The target is arsenate reductase (glutaredoxin) from Bacteroidota.

Target sequence: MMIQILHNNRCSKSRCALQYLENEHIAHQVIPYLENPLNKEELRELINKLGITPEALVRKNEAVYKEHYQDKTFSDEEWISILTENPILIERPIVIKGNKAVIGRPLETVVELLKA

Starting nanobody, numbered sequentially along the chain: QVQLVESGGGVVQTGDSLMLSCTVSGHSLSTYHAGWFRQTPRKQREFVAAIFKNPGGTIYGNSVKGRFTVSRDNAKNMVYLRMNSLKPEDTAVYFCAVFKNILIDFDNPGNYDYWGQGTQVTVSS

A model of the two together, with the target as the first chain:
Amino acid sequence: MMIQILHNNRCSKSRCALQYLENEHIAHQVIPYLENPLNKEELRELINKLGITPEALVRKNEAVYKEHYQDKTFSDEEWISILTENPILIERPIVIKGNKAVIGRPLETVVELLKA
Amino acid sequence: QVQLVESGGGVVQTGDSLMLSCTVSGHSLSTYHAGWFRQTPRKQREFVAAIFKNPGGTIYGNSVKGRFTVSRDNAKNMVYLRMNSLKPEDTAVYFCAVFKNILIDFDNPGNYDYWGQGTQVTVSS
Repeated sequence: MMIQILHNNRCSKSRCALQYLENEHIAHQVIPYLENPLNKEELRELINKLGITPEALVRKNEAVYKEHYQDKTFSDEEWISILTENPILIERPIVIKGNKAVIGRPLETVVELLKA
Repeated sequence: QVQLVESGGGVVQTGDSLMLSCTVSGHSLSTYHAGWFRQTPRKQREFVAAIFKNPGGTIYGNSVKGRFTVSRDNAKNMVYLRMNSLKPEDTAVYFCAVFKNILIDFDNPGNYDYWGQGTQVTVSS
């Protein structure tokens, strides 16, 4: 079963997860989601694998969040739309194994996913 | 209806370079990610490379990494595979394919939406 990672090279946690996969010789595919944003259907698929709400995926320390979305309430579908339009808001890294995914924060979540 | 046609195959010597082309018609290539596979008579199709629709991403199979380069020209509706340092084990029929969902397993040919007919590459010793 091929392992996939949504990766941002500017993010230390994302680099840490990728390095773990490399060091353990785990075959994987990098998904460049910032340059190739997920559409709504792909994002729903990802959220279902993660088992979280769309809002839980949102990075609230980003400038775009603070400028446009902070202190506002949105539905799950509205959050999905916001995330597709602003891929930088998607928390990273995300490691996918089959029907399951984890946010690799901390790295131990990735280790546990790969043991299952 | 999307159609893909590969070209540029042929017989070359070990160490040579060759560039394959894939012409996409019936739909705009810009809406698709693309990939290359290859197949020998006794094996399943082996993943060679993939390129995402927007700049910033290519993926290569381990056996071709560092030797092959995938590229695309959306204005011409073309996908390319430049193959350097060719070896006899690169002998195969090479297929172009396209897909839309970036969360697929790229190694699995069943996840691709449309396929070309293939072009033969033969690398002599």

All structures and binding outcomes here are computed rather than measured.

Does F52Y+I102F improve the nanobody's binding to the target? No, predicted binding is far worse. In the starting design, our reference until something beats it, F52 in the CDR2 loop rests on target P32 and N36, while I102 in CDR3 nestles against target I31 and L38. The mutant cannot be placed reliably on the target, so there are no new contacts to show which swap is responsible.

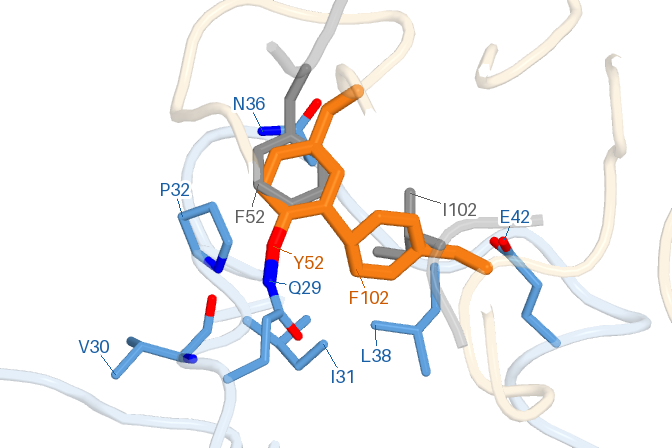
F52Y and I102F near target Q29, I31, P32, N36 and L38, with old side chains in gray, new ones in orange and target residues in blue. Only one of the repeated predictions is pictured each time, with dashes for its possible hydrogen bonds; the text follows the consensus of the predictions, so the two can differ.

Is F52Y+I104G likely to make the binder stickier? Yes, it is predicted to be stickier. Y52 keeps the ring's contacts with target P32 and N36 and, now carrying a hydroxyl, hydrogen-bonds to target Q29 and the V30 backbone. In CDR3, G104 preserves a backbone hydrogen bond to target Q4. Binder L103 newly reaches target Q4 and L46, and binder F106 meets target M2, perhaps because glycine lets the loop settle. Either swap could be helping, and both enter the new reference.

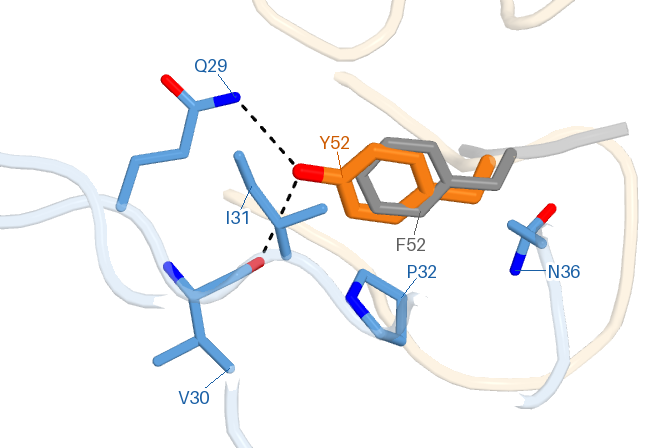
F52Y beside target Q29, V30, I31, P32 and N36.

What is the predicted effect of T31S+K100R on binding? None. Neither threonine nor serine at CDR1 position 31 holds a lasting contact, and arginine at CDR3 position 100 only grazes target E42, as lysine does. The reference stays.

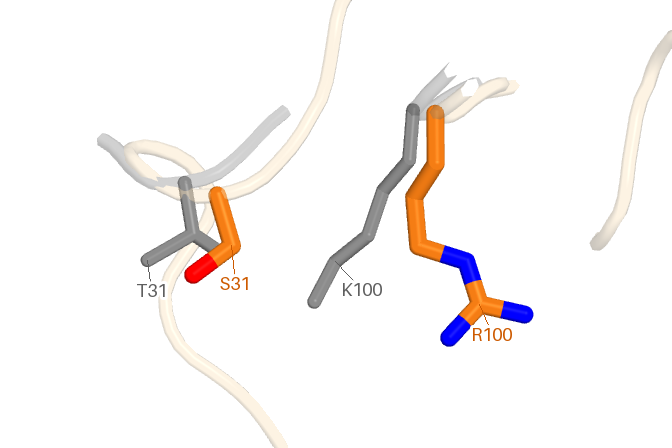
T31S and K100R, with no target residue near enough to draw.

Would N54P+L103R be a step backward? Yes, predicted binding worsens sharply. The reference's N54, in CDR2, hydrogen-bonds to target E35 and N36, while its L103, in CDR3, lies among target L38, E42, E45 and L46. Proline may distort the first site, and arginine may fit poorly against the leucines despite the nearby acids. With no dependable model of the bound mutant, both remain guesses.

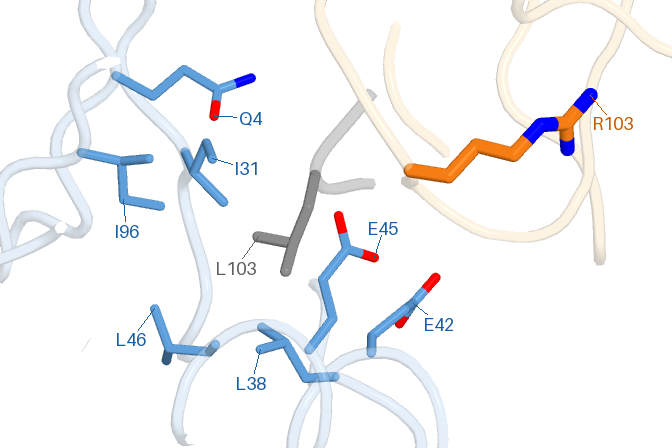
L103R laid onto the reference's pose, near target Q4, L38, E42, E45 and L46.

Does Y52F+I102F improve binding? No, it makes predicted binding much worse, and no convincing complex emerges. Y52F removes the hydroxyl available to target Q29 and V30, and I102F puts a broad ring where isoleucine fits against target I31 and L38. I102F has now fared badly with either aromatic residue at binder position 52, suggesting that it is a poor fit.

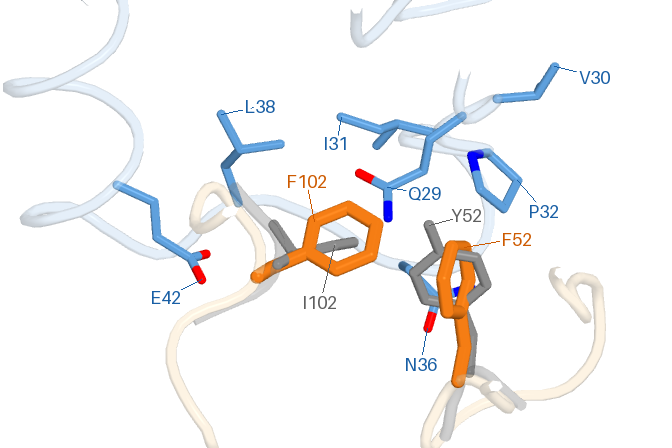
Y52F and I102F near target Q29, V30, I31, L38 and E42.

Is I59N+I102R likely to make the binder stickier? No, it is predicted to be far less sticky. The reference's I59, in CDR2, only brushes target Q29, whereas its I102 is tucked against target I31, N36, L38 and E42. A long, charged arginine in that partly greasy site is the likelier problem, though the mutant's placement is too uncertain to tell.

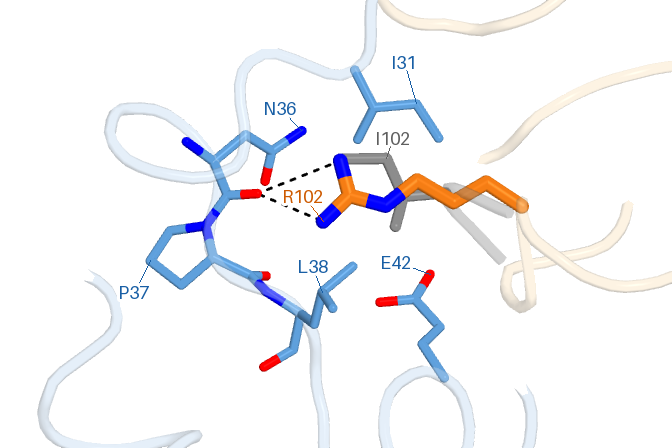
I102R among target I31, N36, P37, L38 and E42.

What verdict sums up the computed binding effect of I59L+K100R? None. Binder L59 skims target Q29 just as isoleucine does, and binder R100 remains at the fringe of target E42. A hydrogen bond appears between binder D105 and target Q4 without a clear benefit, so neither swap is kept.

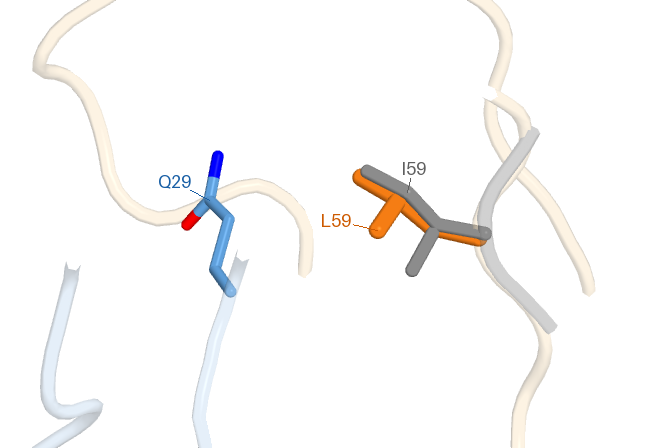
I59L next to target Q29.

Would N54Q+N101L set this binder back? Yes, modelled binding falls a long way. The longer Q54 still touches target N36 and bonds to it through the backbone, but loses asparagine's hydrogen bond to the target's E35 backbone. In CDR3, L101 leans on target E42 and gives up the hydrogen bond to target E45, which a hydrocarbon side chain cannot make. Binder I102 and L103 also lose some packing. Short polar side chains appear to suit these sites, although their separate contributions are unknown.

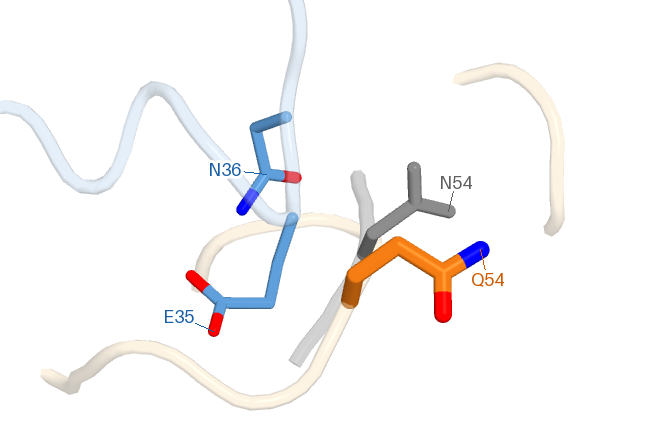
N54Q beside target E35 and N36.

Does P55V+N101D improve binding? No, predicted binding is worse. Valine at CDR2 position 55 is as marginal to target E35 and N36 as proline. The clearer change is at binder position 101, where a neutral amide bonded to target E45 becomes a negative charge close to target E42 and E45. Repulsion is a plausible cause, and binder L103 also slips off target L38.

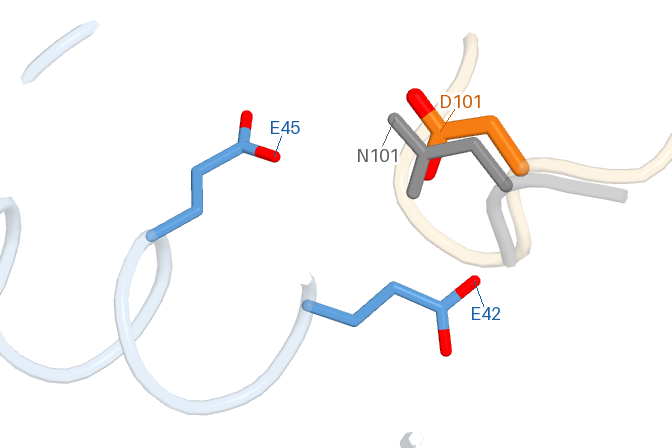
N101D near target E42 and E45.

Is Y52Q+N54H likely to tighten the binder's grip? No, the computed grip is far weaker. Binder Q52 retains the hydrogen bond to the target's V30 backbone, but loses the bond to target Q29 and the ring's packing against target P32 and N36. Binder H54 rests against target E35 without asparagine's hydrogen bonds. Together, the swaps seem to strip CDR2 of much of its hold.

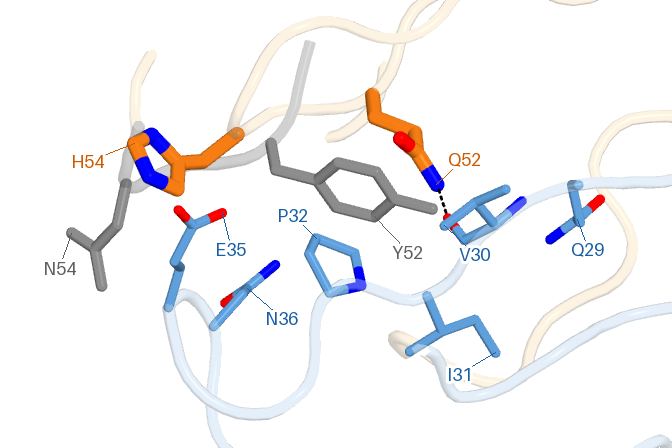
Y52Q and N54H with target Q29, V30, P32, E35 and N36.

What is the predicted binding consequence of P55G+N101G? Decline, and a steep one. Binder G55 gains a backbone hydrogen bond to target N36, but binder G101 has no side chain to bond with target E45. Its neighbors rearrange too: despite some new contacts, I102 loses packing against target E42, and L103 against target E45 and L46. N101 may therefore help position this stretch of CDR3.

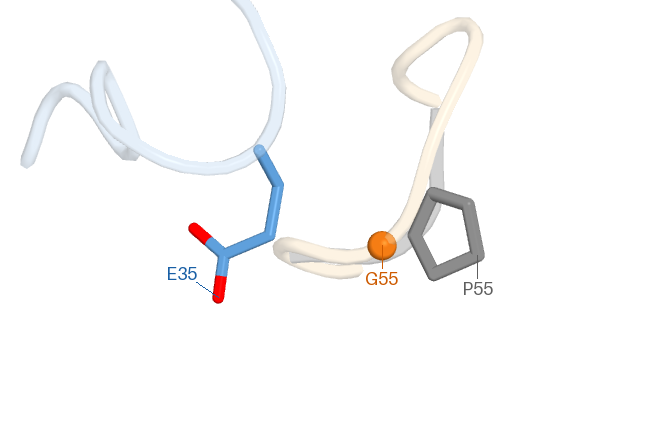
P55G near target E35.

Would I59V+N101L+L103Y be a step backward? Yes, a large one in the predictions, with no trustworthy bound structure. Binder position 59 is peripheral in the reference, but N101L removes the amide that bonds to target E45, and L103Y asks the site around target E45 and L46 to accept a bigger ring. Either of those could be costly.

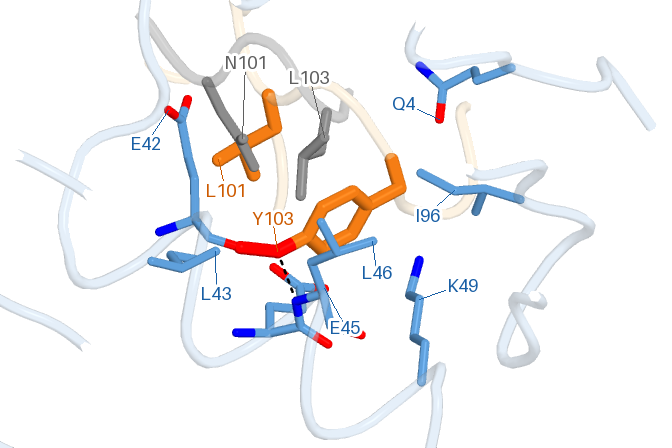
N101L and L103Y near target Q4, E42, E45, L46 and K49.

Does H33T+Y52Q+K100Y improve binding? No, binding is expected to be far worse. In CDR1, T33 loses histidine's faint touch on target N36, while binder Y100 only skirts target N39 and E42. Binder Q52 again keeps just the bond to target V30, and binder N54 lets go of the target's E35 backbone. New packing elsewhere in CDR2 apparently cannot compensate. Losing tyrosine is the leading suspect, though it is not tested alone.

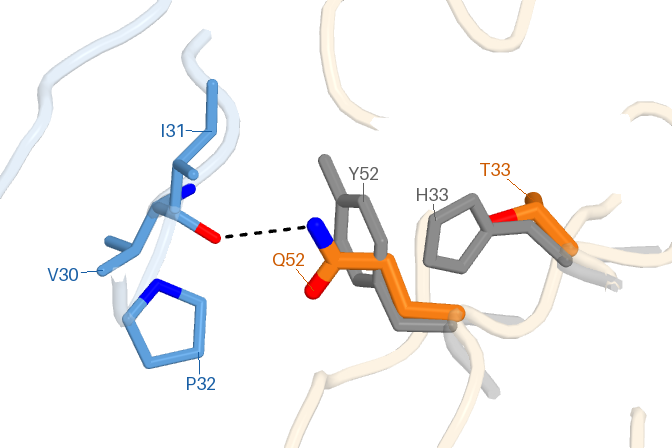
H33T and Y52Q near target V30, I31 and P32, with the old binder laid onto the new pose.

Is Y52L+K100I+I102L likely to make the binder stickier? No, it is modelled as much less sticky. Binder L52 still covers target P32 and N36 but cannot make tyrosine's hydrogen bonds. Binder I100 hardly meets the target, and L102 keeps most of isoleucine's contacts, losing packing against target E42 while adding a backbone bond to target Q4. Binder N101 also loses its bond to target E45. Greasy contact alone seems a poor substitute for the missing polar links.

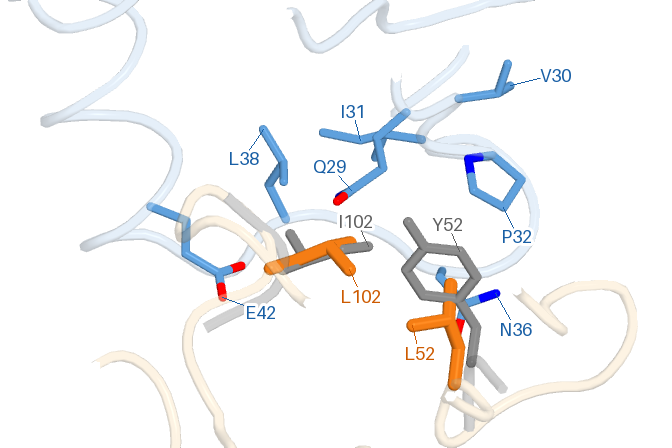
Y52L and I102L among target Q29, I31, P32, N36, L38 and E42.

Which word describes predicted binding after L103I+D105V+F106W? Decline, by a wide margin. In CDR3, the differently branched I103 picks up target I31 but leaves E42 and L46. Binder V105 settles on target M2, which aspartate only grazes, while binder W106 leaves that methionine and hydrogen-bonds to target Q29. Binder Y52 loses its own bond to that glutamine, so the new contacts may come at the expense of better ones.

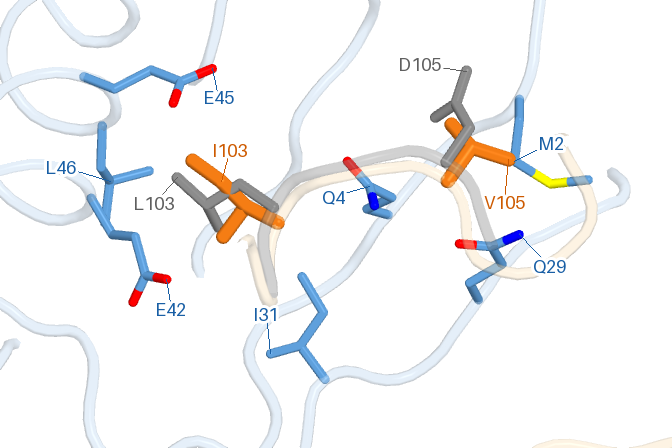
L103I and D105V with target M2, I31, E42, E45 and L46.

Would K100N+G104I be a step backward? Yes, predicted binding worsens. Binder N100 stays peripheral, like lysine. Restoring I104 keeps the backbone bond to target Q4 and adds one to target Q29, while binder F106 loses touch with target M2. These contacts do not readily explain the drop, though it fits the idea that glycine suits this part of the loop.

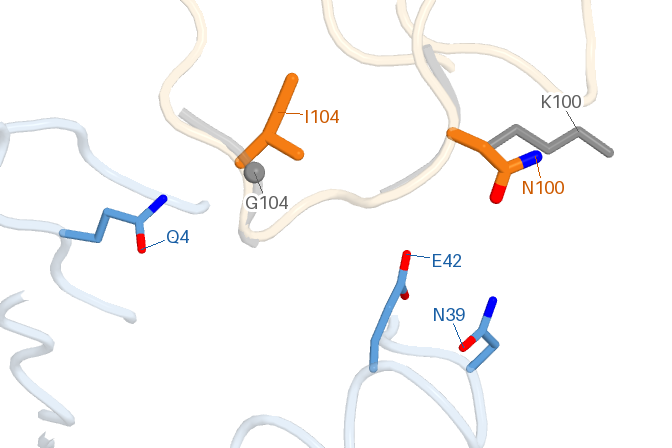
K100N and G104I near target Q4, N39 and E42.

Does F99L+K100R+N108D improve binding? Yes, predicted binding improves, and all three CDR3 swaps join the reference. Positions 99 and 108 have no persistent target contact before or after, and position 100 still only grazes target E42. The effect looks indirect: binder D105 gains a hydrogen bond to target Q4, binder F106 gains a backbone bond to target Q29, and binder D107 takes over the contact with target M2. K100R also appears in two neutral mutants, hinting that the other swaps matter, but none is isolated.

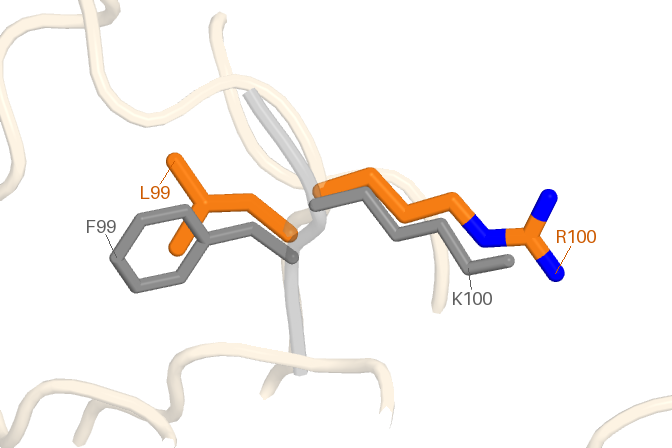
F99L and K100R, with no target residue close enough to show.

Is P55G+D107G likely to make the binder stickier? Yes, it is predicted to be stickier, and both swaps are kept. Where proline makes only glancing contact, binder G55 forms a backbone hydrogen bond to target N36, and binder K53 now does too. In CDR3, G107 gives up target M2, which binder D105 picks up as it releases target Q4, and binder G104 adds a backbone bond to target Q29. Glycine may let both loops fit more closely. The result also suggests that N101G is the liability in P55G+N101G.

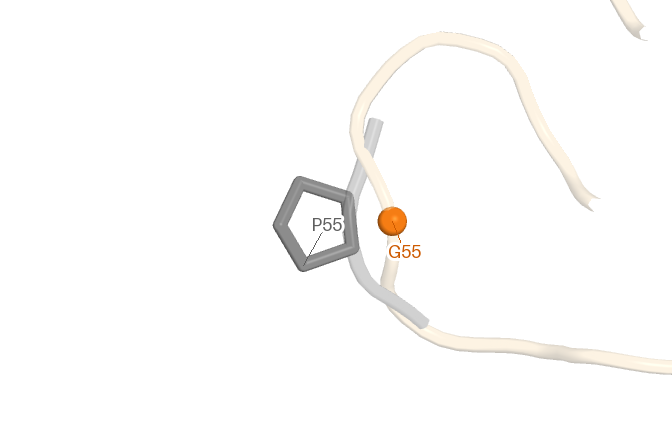
P55G, with no target residue within drawing distance.

The best design carries F52Y+P55G+F99L+K100R+I104G+D107G+N108D. It is predicted to bind far better than the starting nanobody, and its interface is modelled with confidence.

Final sequence: QVQLVESGGGVVQTGDSLMLSCTVSGHSLSTYHAGWFRQTPRKQREFVAAIYKNGGGTIYGNSVKGRFTVSRDNAKNMVYLRMNSLKPEDTAVYFCAVLRNILGDFGDPGNYDYWGQGTQVTVSS

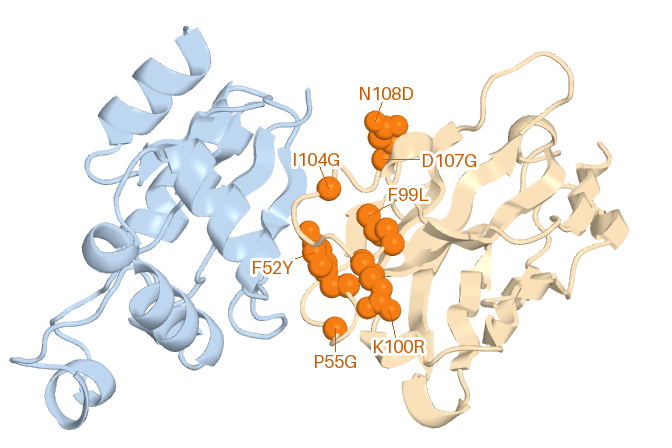
The whole final complex, with the target in pale blue, the binder in pale orange and side chains that differ from the start as orange spheres.

For this target, the predictions favor a grip shared between CDR2 and CDR3. In CDR2, they favor tyrosine at 52, whose ring covers target I31, P32 and N36 while it hydrogen-bonds to target Q29 and V30. Phenylalanine, leucine and glutamine each do only part of that job. Asparagine at binder position 54 suits target E35 and N36.

In CDR3, they favor a neutral amide at 101 to meet target E45, followed by aliphatic side chains of the existing shapes: isoleucine at 102 against target I31 and L38, and leucine at 103 against target E45 and L46. Binder F106 adds contact with target Q29. Around these anchors, glycines at binder positions 55, 104 and 107 accompany predicted gains, plausibly by helping the backbone reach target N36, Q4 and Q29.

Conservative swaps at binder positions 31, 59 and 100 appear tolerated. The predictions argue against replacing Y52 or N54, putting an acid, leucine or glycine at 101, or placing an aromatic ring or arginine at 102 or 103. Because every mutant combines swaps, these preferences are inferences, and the firmest are those that recur across several mutants.